Engineer: This site on a cupin type-2 domain-containing protein mixes exposed hydrophobic side chains with many charged ones, mostly acidic. A binder has to cover the greasy parts without stranding those charges away from water or a partner.

The target is: MAGYHGAIENLTLTNTNFRQVLFTGKHSQLVLMNLKPRQEIGMEVHDNVDQFFRFEKGTGKVVIDKTEYQVVDGDAVVVPAGSIHNIVNTSESEDLKLYTVYSPPNHPDRTVHKTKEEADKAEREEHRH

The starting minibinder, 63 residues long, is: GPILPGDTPEQRARKKYGMYQYLQRDLREAEANPGMPNNKLLIRLLKKHIREYKEEQERLRRQ

Structure prediction before any mutation:
């Protein structure tokens, strides 16, 4: 398996997909995300996956368990396995641009969800198997 | 919003209540969507955090 190299800041800033997997390694998965104004990922928990987030542009709210954080350009957040969490774009007008690393991988390789609706549909279908 | 070091006791209480209401909303949503991944674990953890809030409020009331 070859490694990955990319202009991650620029790729994140130009991404318009809700979710786009860039690289799936054995122990980590690199994913771009974009949240439209007021959009959220949705409250969820990963029982065996730590998740790193890096916010490249925009303003947001991150909830981890009972704690709320404000995030801006350049902030990072780490959600440990077993913590409930949500990411919310708090802007009325601007996208929230971020990338995330799941450890270990969480989505099928090469996944692209243009919209949150597509992502939610895919998640329900994957769960049914 | 987030609890800040300079918050007064009243400001902290308002923010904690806001988070409690937020968690209650998410619990209702999780219970309405049983087919999503890890939903049972999510519901259990939401209920745990809501219970912890209520226990803390009861402790403060007795002081």
């Amino acid at each position: 398996m070859a490694g990955y190299h990319g202009a991650i800041e620029n790729l994140t800033l130009t991404n318009t997909n809700f979710r786009q997997v860039l690289f799936t390694g054995k122990h980590s998965q690199l994913v771009l995300m974009n949240l439209k104004p007021r959009q959220e990922i949705g409250m969820e928990v990963h029982d065996n996956v730590d998740q790193f987030f890096r916010f490249e542009k925009g303003t947001g709210k991150v909830v981890i368990d009972k704690t709320e954080y404000q995030v801006v350009d350049g902030d990072a957040v780490v959600v440990p396995a077993g913590s409930i969490h949500n990411i919310v774009n708090t802007s009325e007008s601007e996208d929230l641009k971020l990338y995330t690393v799941y450890s270990p991988p969480n989505h099928p390789d090469r996944t692209v969800h243009k919209t949150k609706e597509e992502a939610d549909k895919a998640e329900r279908e994957e769960h049914r198997h | 919003g987030p609890i800040l070091p300079g918050d007064t006791p009243e400001q902290r209480a308002r923010k904690k209540y806001g988070m409690y209401q937020y968690l209650q909303r998410d619990l209702r949503e999780a219970e309405a969507n049983p087919g999503m991944p890890n939903n049972k674990l999510l519901i259990r953890l939401l209920k745990k955090h809501i219970r912890e809030y209520k226990e803390e409020q009861e402790r403060l009331r007795r002081q």

Analyst: The binder meets the site with two helices and the loop between them. All structures and binding effects here are computed, not measured, and reflect how a structure prediction model judges the interface.

Engineer: The first round makes D26K and L41K in the binder. Asp26, in helix 1, rests against target Met43, and Leu41, in helix 2, against target Val45 and Asp47. Is the variant worth pursuing for binding?

Analyst: No, it is predicted to bind far worse. No reliable pose emerges, so contacts cannot explain why. The starting sequence remains the working design.

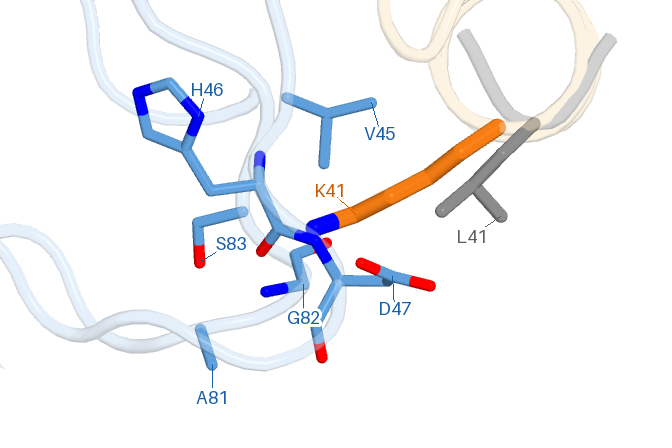
L41K, overlaid on the earlier pose, with the old side chain gray, the new one orange, and target residues including Val45 and Asp47 blue. The close-ups each come from a single predicted structure, whose polar contacts are dashed; the text goes by what most predictions agree on, which may be fewer bonds.

Engineer: Loop residue Met36 touches target Arg124, while His49 in helix 2 lies against target Asp65, Lys66 and Ile84. Do M36A and H49Y make this a weaker binder?

Analyst: No, a stronger one in the prediction, and it becomes the working design. Tyr49 keeps those neighbours and adds a hydrogen bond to Asp65. Ala36 only grazes target His127, and binder Leu45 loses touch with target Val45. The new hydrogen bond plausibly helps, though neither mutation is tested alone.

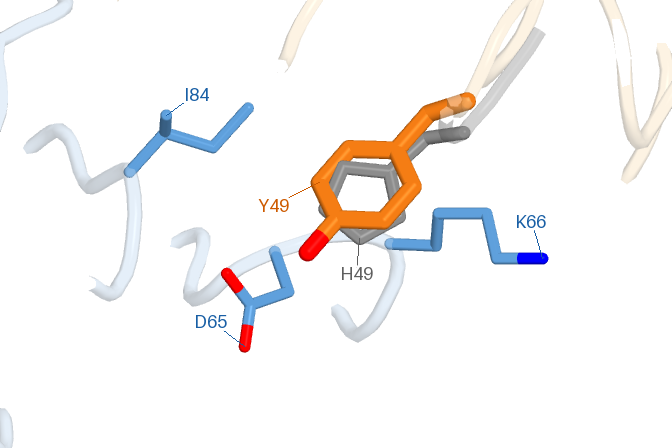
H49Y beside target Asp65, Lys66 and Ile84.

Engineer: P34H changes a loop proline with no steady target contact, and Y49D replaces the tyrosine bonded to target Asp65. Is the target held more firmly?

Analyst: No, far less firmly, as modelled, with no dependable pose. Aspartate would remove the ring and put a negative charge near Asp65, though losing the proline may also matter.

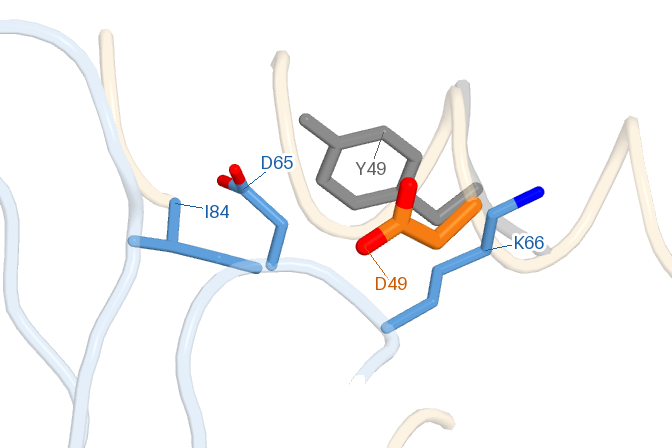
Y49D, overlaid on the earlier pose, near target Asp65, Lys66 and Ile84.

Engineer: Met19 in helix 1 contacts target Val63 and Lys66, and loop residue Pro37 meets target Glu123 and His127. Is M19N with P37H worth pursuing?

Analyst: No, predicted binding is much worse, and the binder's placement is uncertain. Short, polar asparagine may cover Val63 poorly, but this round cannot separate the two mutations.

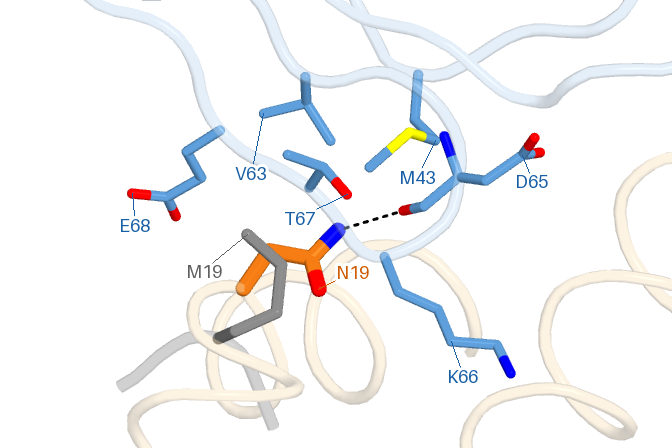
M19N with target Val63, Lys66 and Glu68.

Engineer: N33L alters a loop residue that brushes target Arg124, and Y49W replaces the tyrosine against target Asp65, Lys66 and Ile84. Do they weaken binding?

Analyst: Yes, greatly, by the prediction. There is no trustworthy pose to inspect, but the larger indole may be unable to reproduce tyrosine's fit and hydrogen bond.

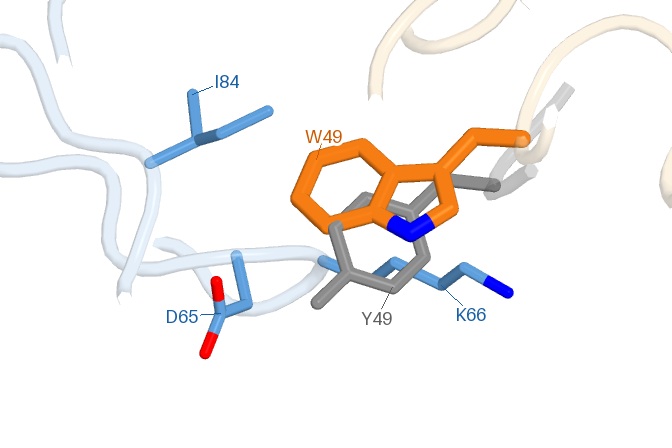
Y49W beside target Asp65, Lys66 and Ile84.

Engineer: Tyr22 in helix 1 sits on target Met43 and Val63 and hydrogen-bonds to target Asn86. Does Y22W, together with Y49K at the position facing target Asp65, give a firmer hold?

Analyst: No, the computed hold is far looser, without a settled pose. Lysine could in principle pair with Asp65, but it lacks a ring to lay against target Ile84. Either mutation could be responsible.

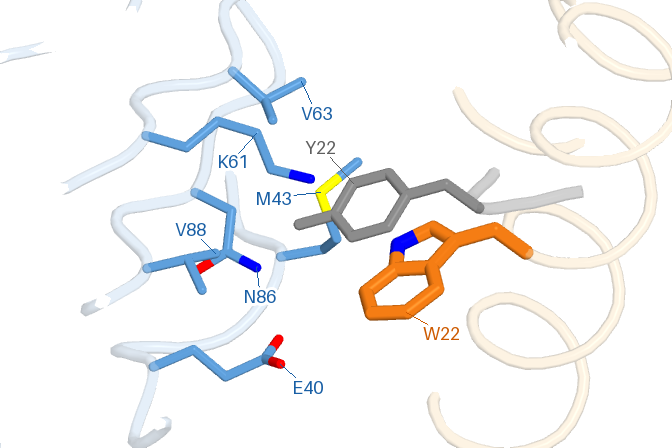
Y22W among target Met43, Lys61, Val63 and Asn86.

Engineer: Gly1, at the binder's tip, scarcely reaches target Glu68, and Tyr49 still bonds to target Asp65. Is G1Q with Y49F worth taking forward?

Analyst: No, it is expected to bind far worse. Gln1 makes a backbone hydrogen bond to Glu68, and Phe49 keeps the ring's packing but loses the bond to Asp65. That suggests the tyrosine hydroxyl matters, although G1Q is not ruled out.

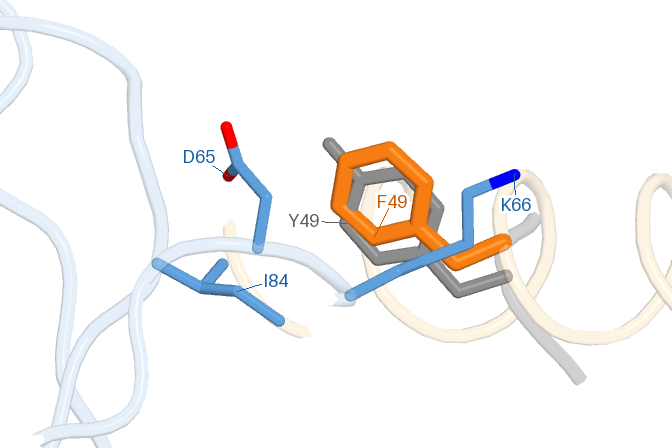
Y49F against target Asp65, Lys66 and Ile84.

Engineer: Y22D replaces the ring on target Met43 and Val63, and L46P replaces a helix 2 leucine on target Ile84. Is this a weaker binder?

Analyst: Yes, far weaker in the model, which cannot place it convincingly. Aspartate suits a hydrophobic patch poorly, and proline interrupts a helix's backbone hydrogen bonds, so both may contribute.

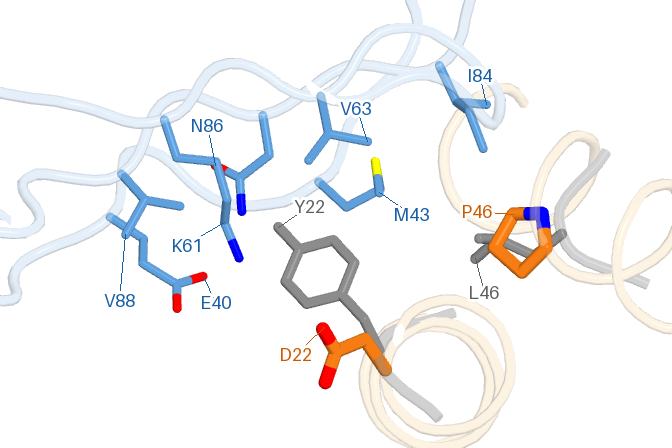
Y22D and L46P, overlaid on the earlier pose, near target Met43, Val63 and Ile84.

Engineer: This round pairs Y22W with P37H. Tyr22 contacts target Met43, Val63 and Asn86, and Pro37 contacts target Glu123 and His127. I'm curious whether the target is bound more firmly.

Analyst: Yes, more firmly by prediction, and both mutations join the working design. Trp22 lies against target Glu40, Lys61 and Val88. His37 keeps proline's neighbours, adding a backbone hydrogen bond to Glu123 and a hydrogen bond to His127, and binder Met19 picks up target Glu68. The earlier losses involving these mutations may therefore stem from M19N and Y49K, unless Trp22 and His37 need each other.

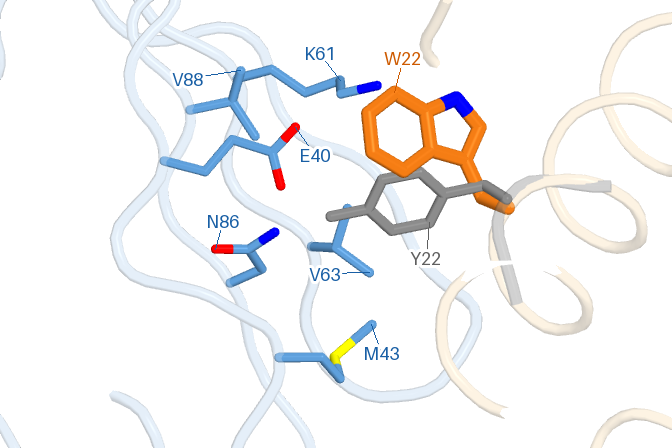
Y22W with target Glu40, Lys61 and Val88.

Engineer: Next come D26K, A36M, H37P and L41K. Asp26 touches target Met43, Ala36 skims target Glu123, His37 bonds to target Glu123 and His127, and Leu41 meets target Val45 and Asp47. Is this variant worth pursuing?

Analyst: Yes, it is predicted to bind better and becomes the working design. Lys26 forms a salt bridge with target Glu40, which binder Arg25 gives up, and Lys41 forms one with Asp47. The lysines still cover Met43 and Val45. Met36 rests on target Asp120 and Arg124, and Pro37 keeps histidine's packing without its hydrogen bonds. Binder Trp22 trades Glu40 for target Met43 and Val63, and binder Leu45 regains Val45.

Lysine's long hydrocarbon stem and positive tip seem to suit hydrophobic spots beside acids. Yet this design differs from the first round's variant only by Trp22 and Tyr49, so the lysines apparently need one or both of those rings.

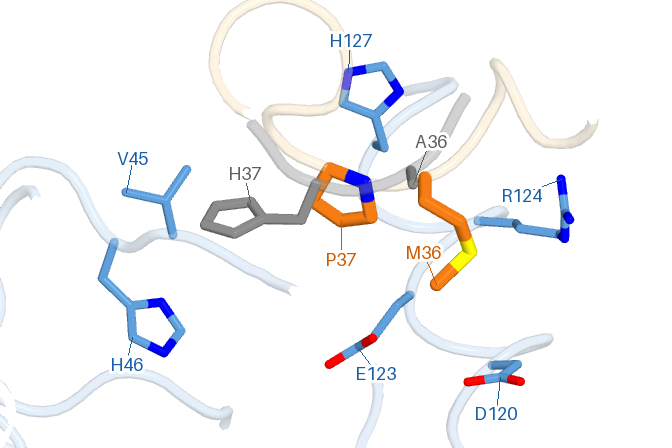
H37P and A36M near target Asp120, Glu123, Arg124 and His127.

Engineer: Now G1Q, P2L, M36G and K41L. Gly1 grazes target Glu68 and Pro2 rests on it, Met36 meets target Asp120 and Arg124, and Lys41 pairs with target Asp47. Is the hold firmer?

Analyst: No, the modelled hold is far weaker, and no clear pose remains. Losing the salt bridge and loosening the loop with glycine are plausible costs, but the four mutations cannot be disentangled.

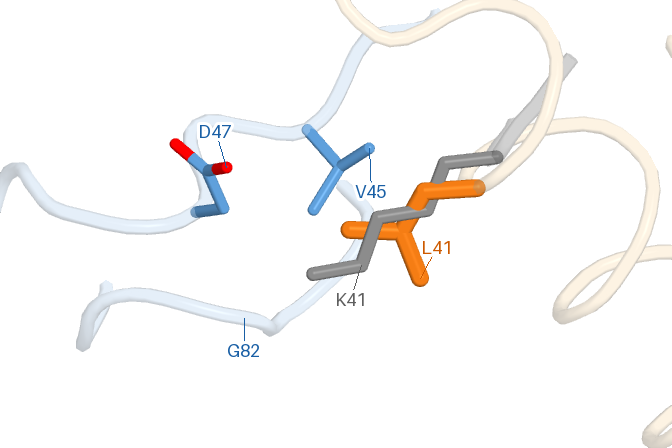
K41L beside target Val45, Asp47 and Gly82.

Engineer: Pro37 touches target Glu123 and His127, and Lys41 target Val45 and Asp47. Further along helix 2, Leu42 covers target Met43, Glu44 and Ile84, and Leu45 covers Val45 and Ile84. Do P37F, K41A, L42Y and L45N weaken the binder?

Analyst: Yes, predicted binding falls sharply, leaving no credible pose. Crowding one leucine site, making another polar and removing a salt bridge could together spoil this helix's fit.

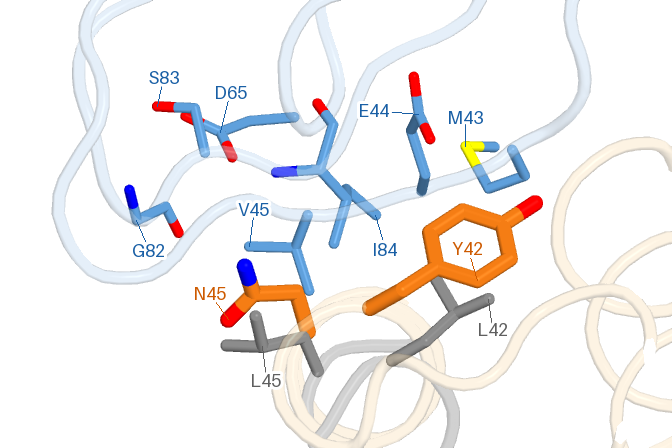
L42Y and L45N, overlaid on the earlier pose, near target Met43, Val45 and Ile84.

Engineer: L42G and L46F change two leucines that share target Ile84. Is that pair worth pursuing?

Analyst: No, computed binding is much worse, with the placement unresolved. Glycine probably leaves a gap and destabilizes the helix, while phenylalanine may be too bulky.

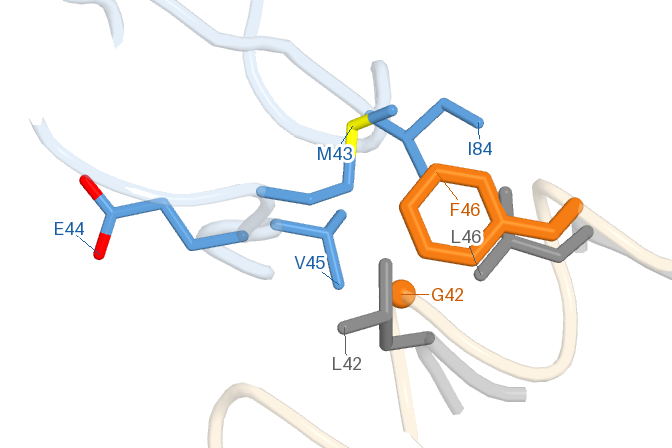
L42G and L46F, overlaid on the earlier pose, near target Met43, Glu44 and Ile84.

Engineer: Loop residue Asn38 touches target Val45 and hydrogen-bonds to its backbone and to target Asp47. Leu46 sits on target Ile84. Do N38M and L46Y leave the target more firmly bound?

Analyst: No, far less firmly in the prediction, which offers no reliable pose. Methionine cannot replace the amide's hydrogen bonds, and a ring at position 46 may fit poorly.

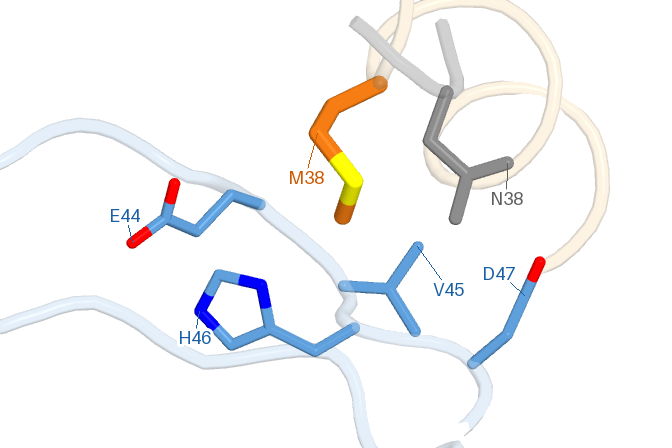
N38M, overlaid on the earlier pose, beside target Val45 and Asp47.

Engineer: L42Q changes the leucine on target Met43, Glu44 and Ile84, and Y49F the tyrosine bonded to target Asp65. Is the binder weaker?

Analyst: Yes, much weaker as modelled, with no definite placement. Both variants containing Phe49 fare badly, consistent with a role for the hydroxyl, though polar glutamine on the hydrophobic patch could be costly too.

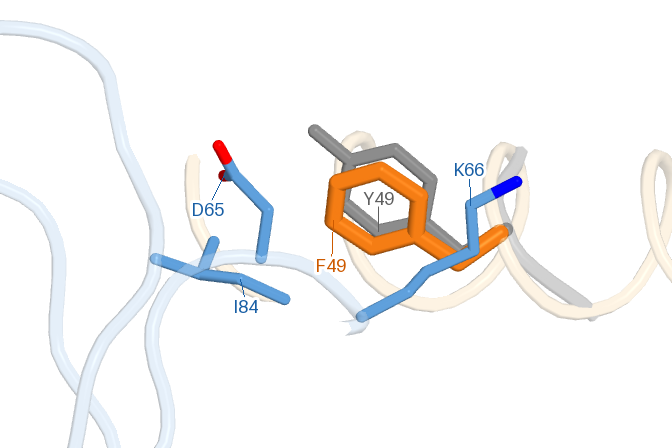
Y49F, overlaid on the earlier pose, near target Asp65, Lys66 and Ile84.

Engineer: Lys41 covers target Val45 and pairs with target Asp47, and Leu46 contacts target Ile84. Is K41N with L46F worth pursuing?

Analyst: No, it is predicted to bind far worse, and its pose is uncertain. Neutral asparagine cannot keep the salt bridge, and phenylalanine may crowd Ile84.

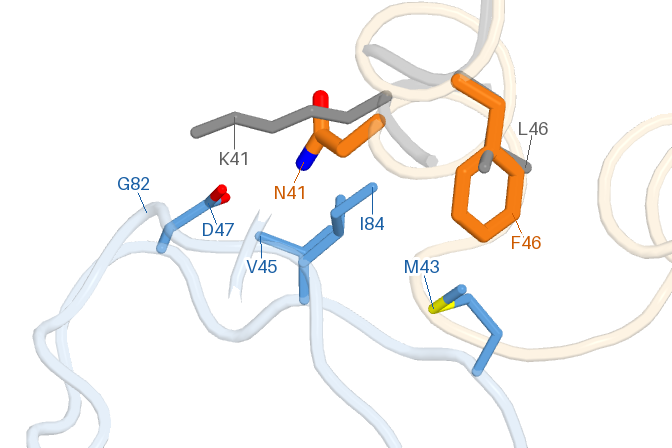
K41N and L46F, overlaid on the earlier pose, near target Val45, Asp47 and Ile84.

Engineer: Which design comes out best overall?

Analyst: The one from round ten, which is predicted to bind far better than the start. Its net mutations are Y22W, D26K, L41K and H49Y.

Its sequence is: GPILPGDTPEQRARKKYGMYQWLQRKLREAEANPGMPNNKKLIRLLKKYIREYKEEQERLRRQ

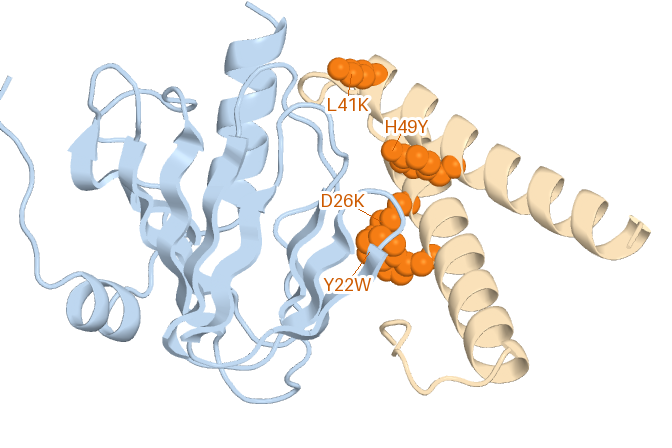
The whole final complex, with the target pale blue, the binder pale orange, and side chains that differ from the start as orange spheres.

Engineer: What does this target want from a binder?

Analyst: The predictions favor hydrophobic cover for target Met43, Val45, Val63 and Ile84, supplied by binder Met19, Trp22, Leu42, Leu45 and Leu46. Around that, they favor partners for the target's acids: Tyr49 for Asp65 and, with Trp22 and Tyr49 in place, Lys26 for Glu40 and Lys41 for Asp47. Binder Asn38 bonds to the target's backbone and Asp47, and binder Glu52 pairs with target Lys66. The loop allows some variety, with methionine or alanine at 36 and proline or histidine at 37.

They disfavor variants that replace Tyr49 or Asn38, put small or polar residues on the hydrophobic patch, or bring proline or aromatic rings into helix 2's leucine positions. Every round changes several residues, so each of these preferences is an inference from combinations.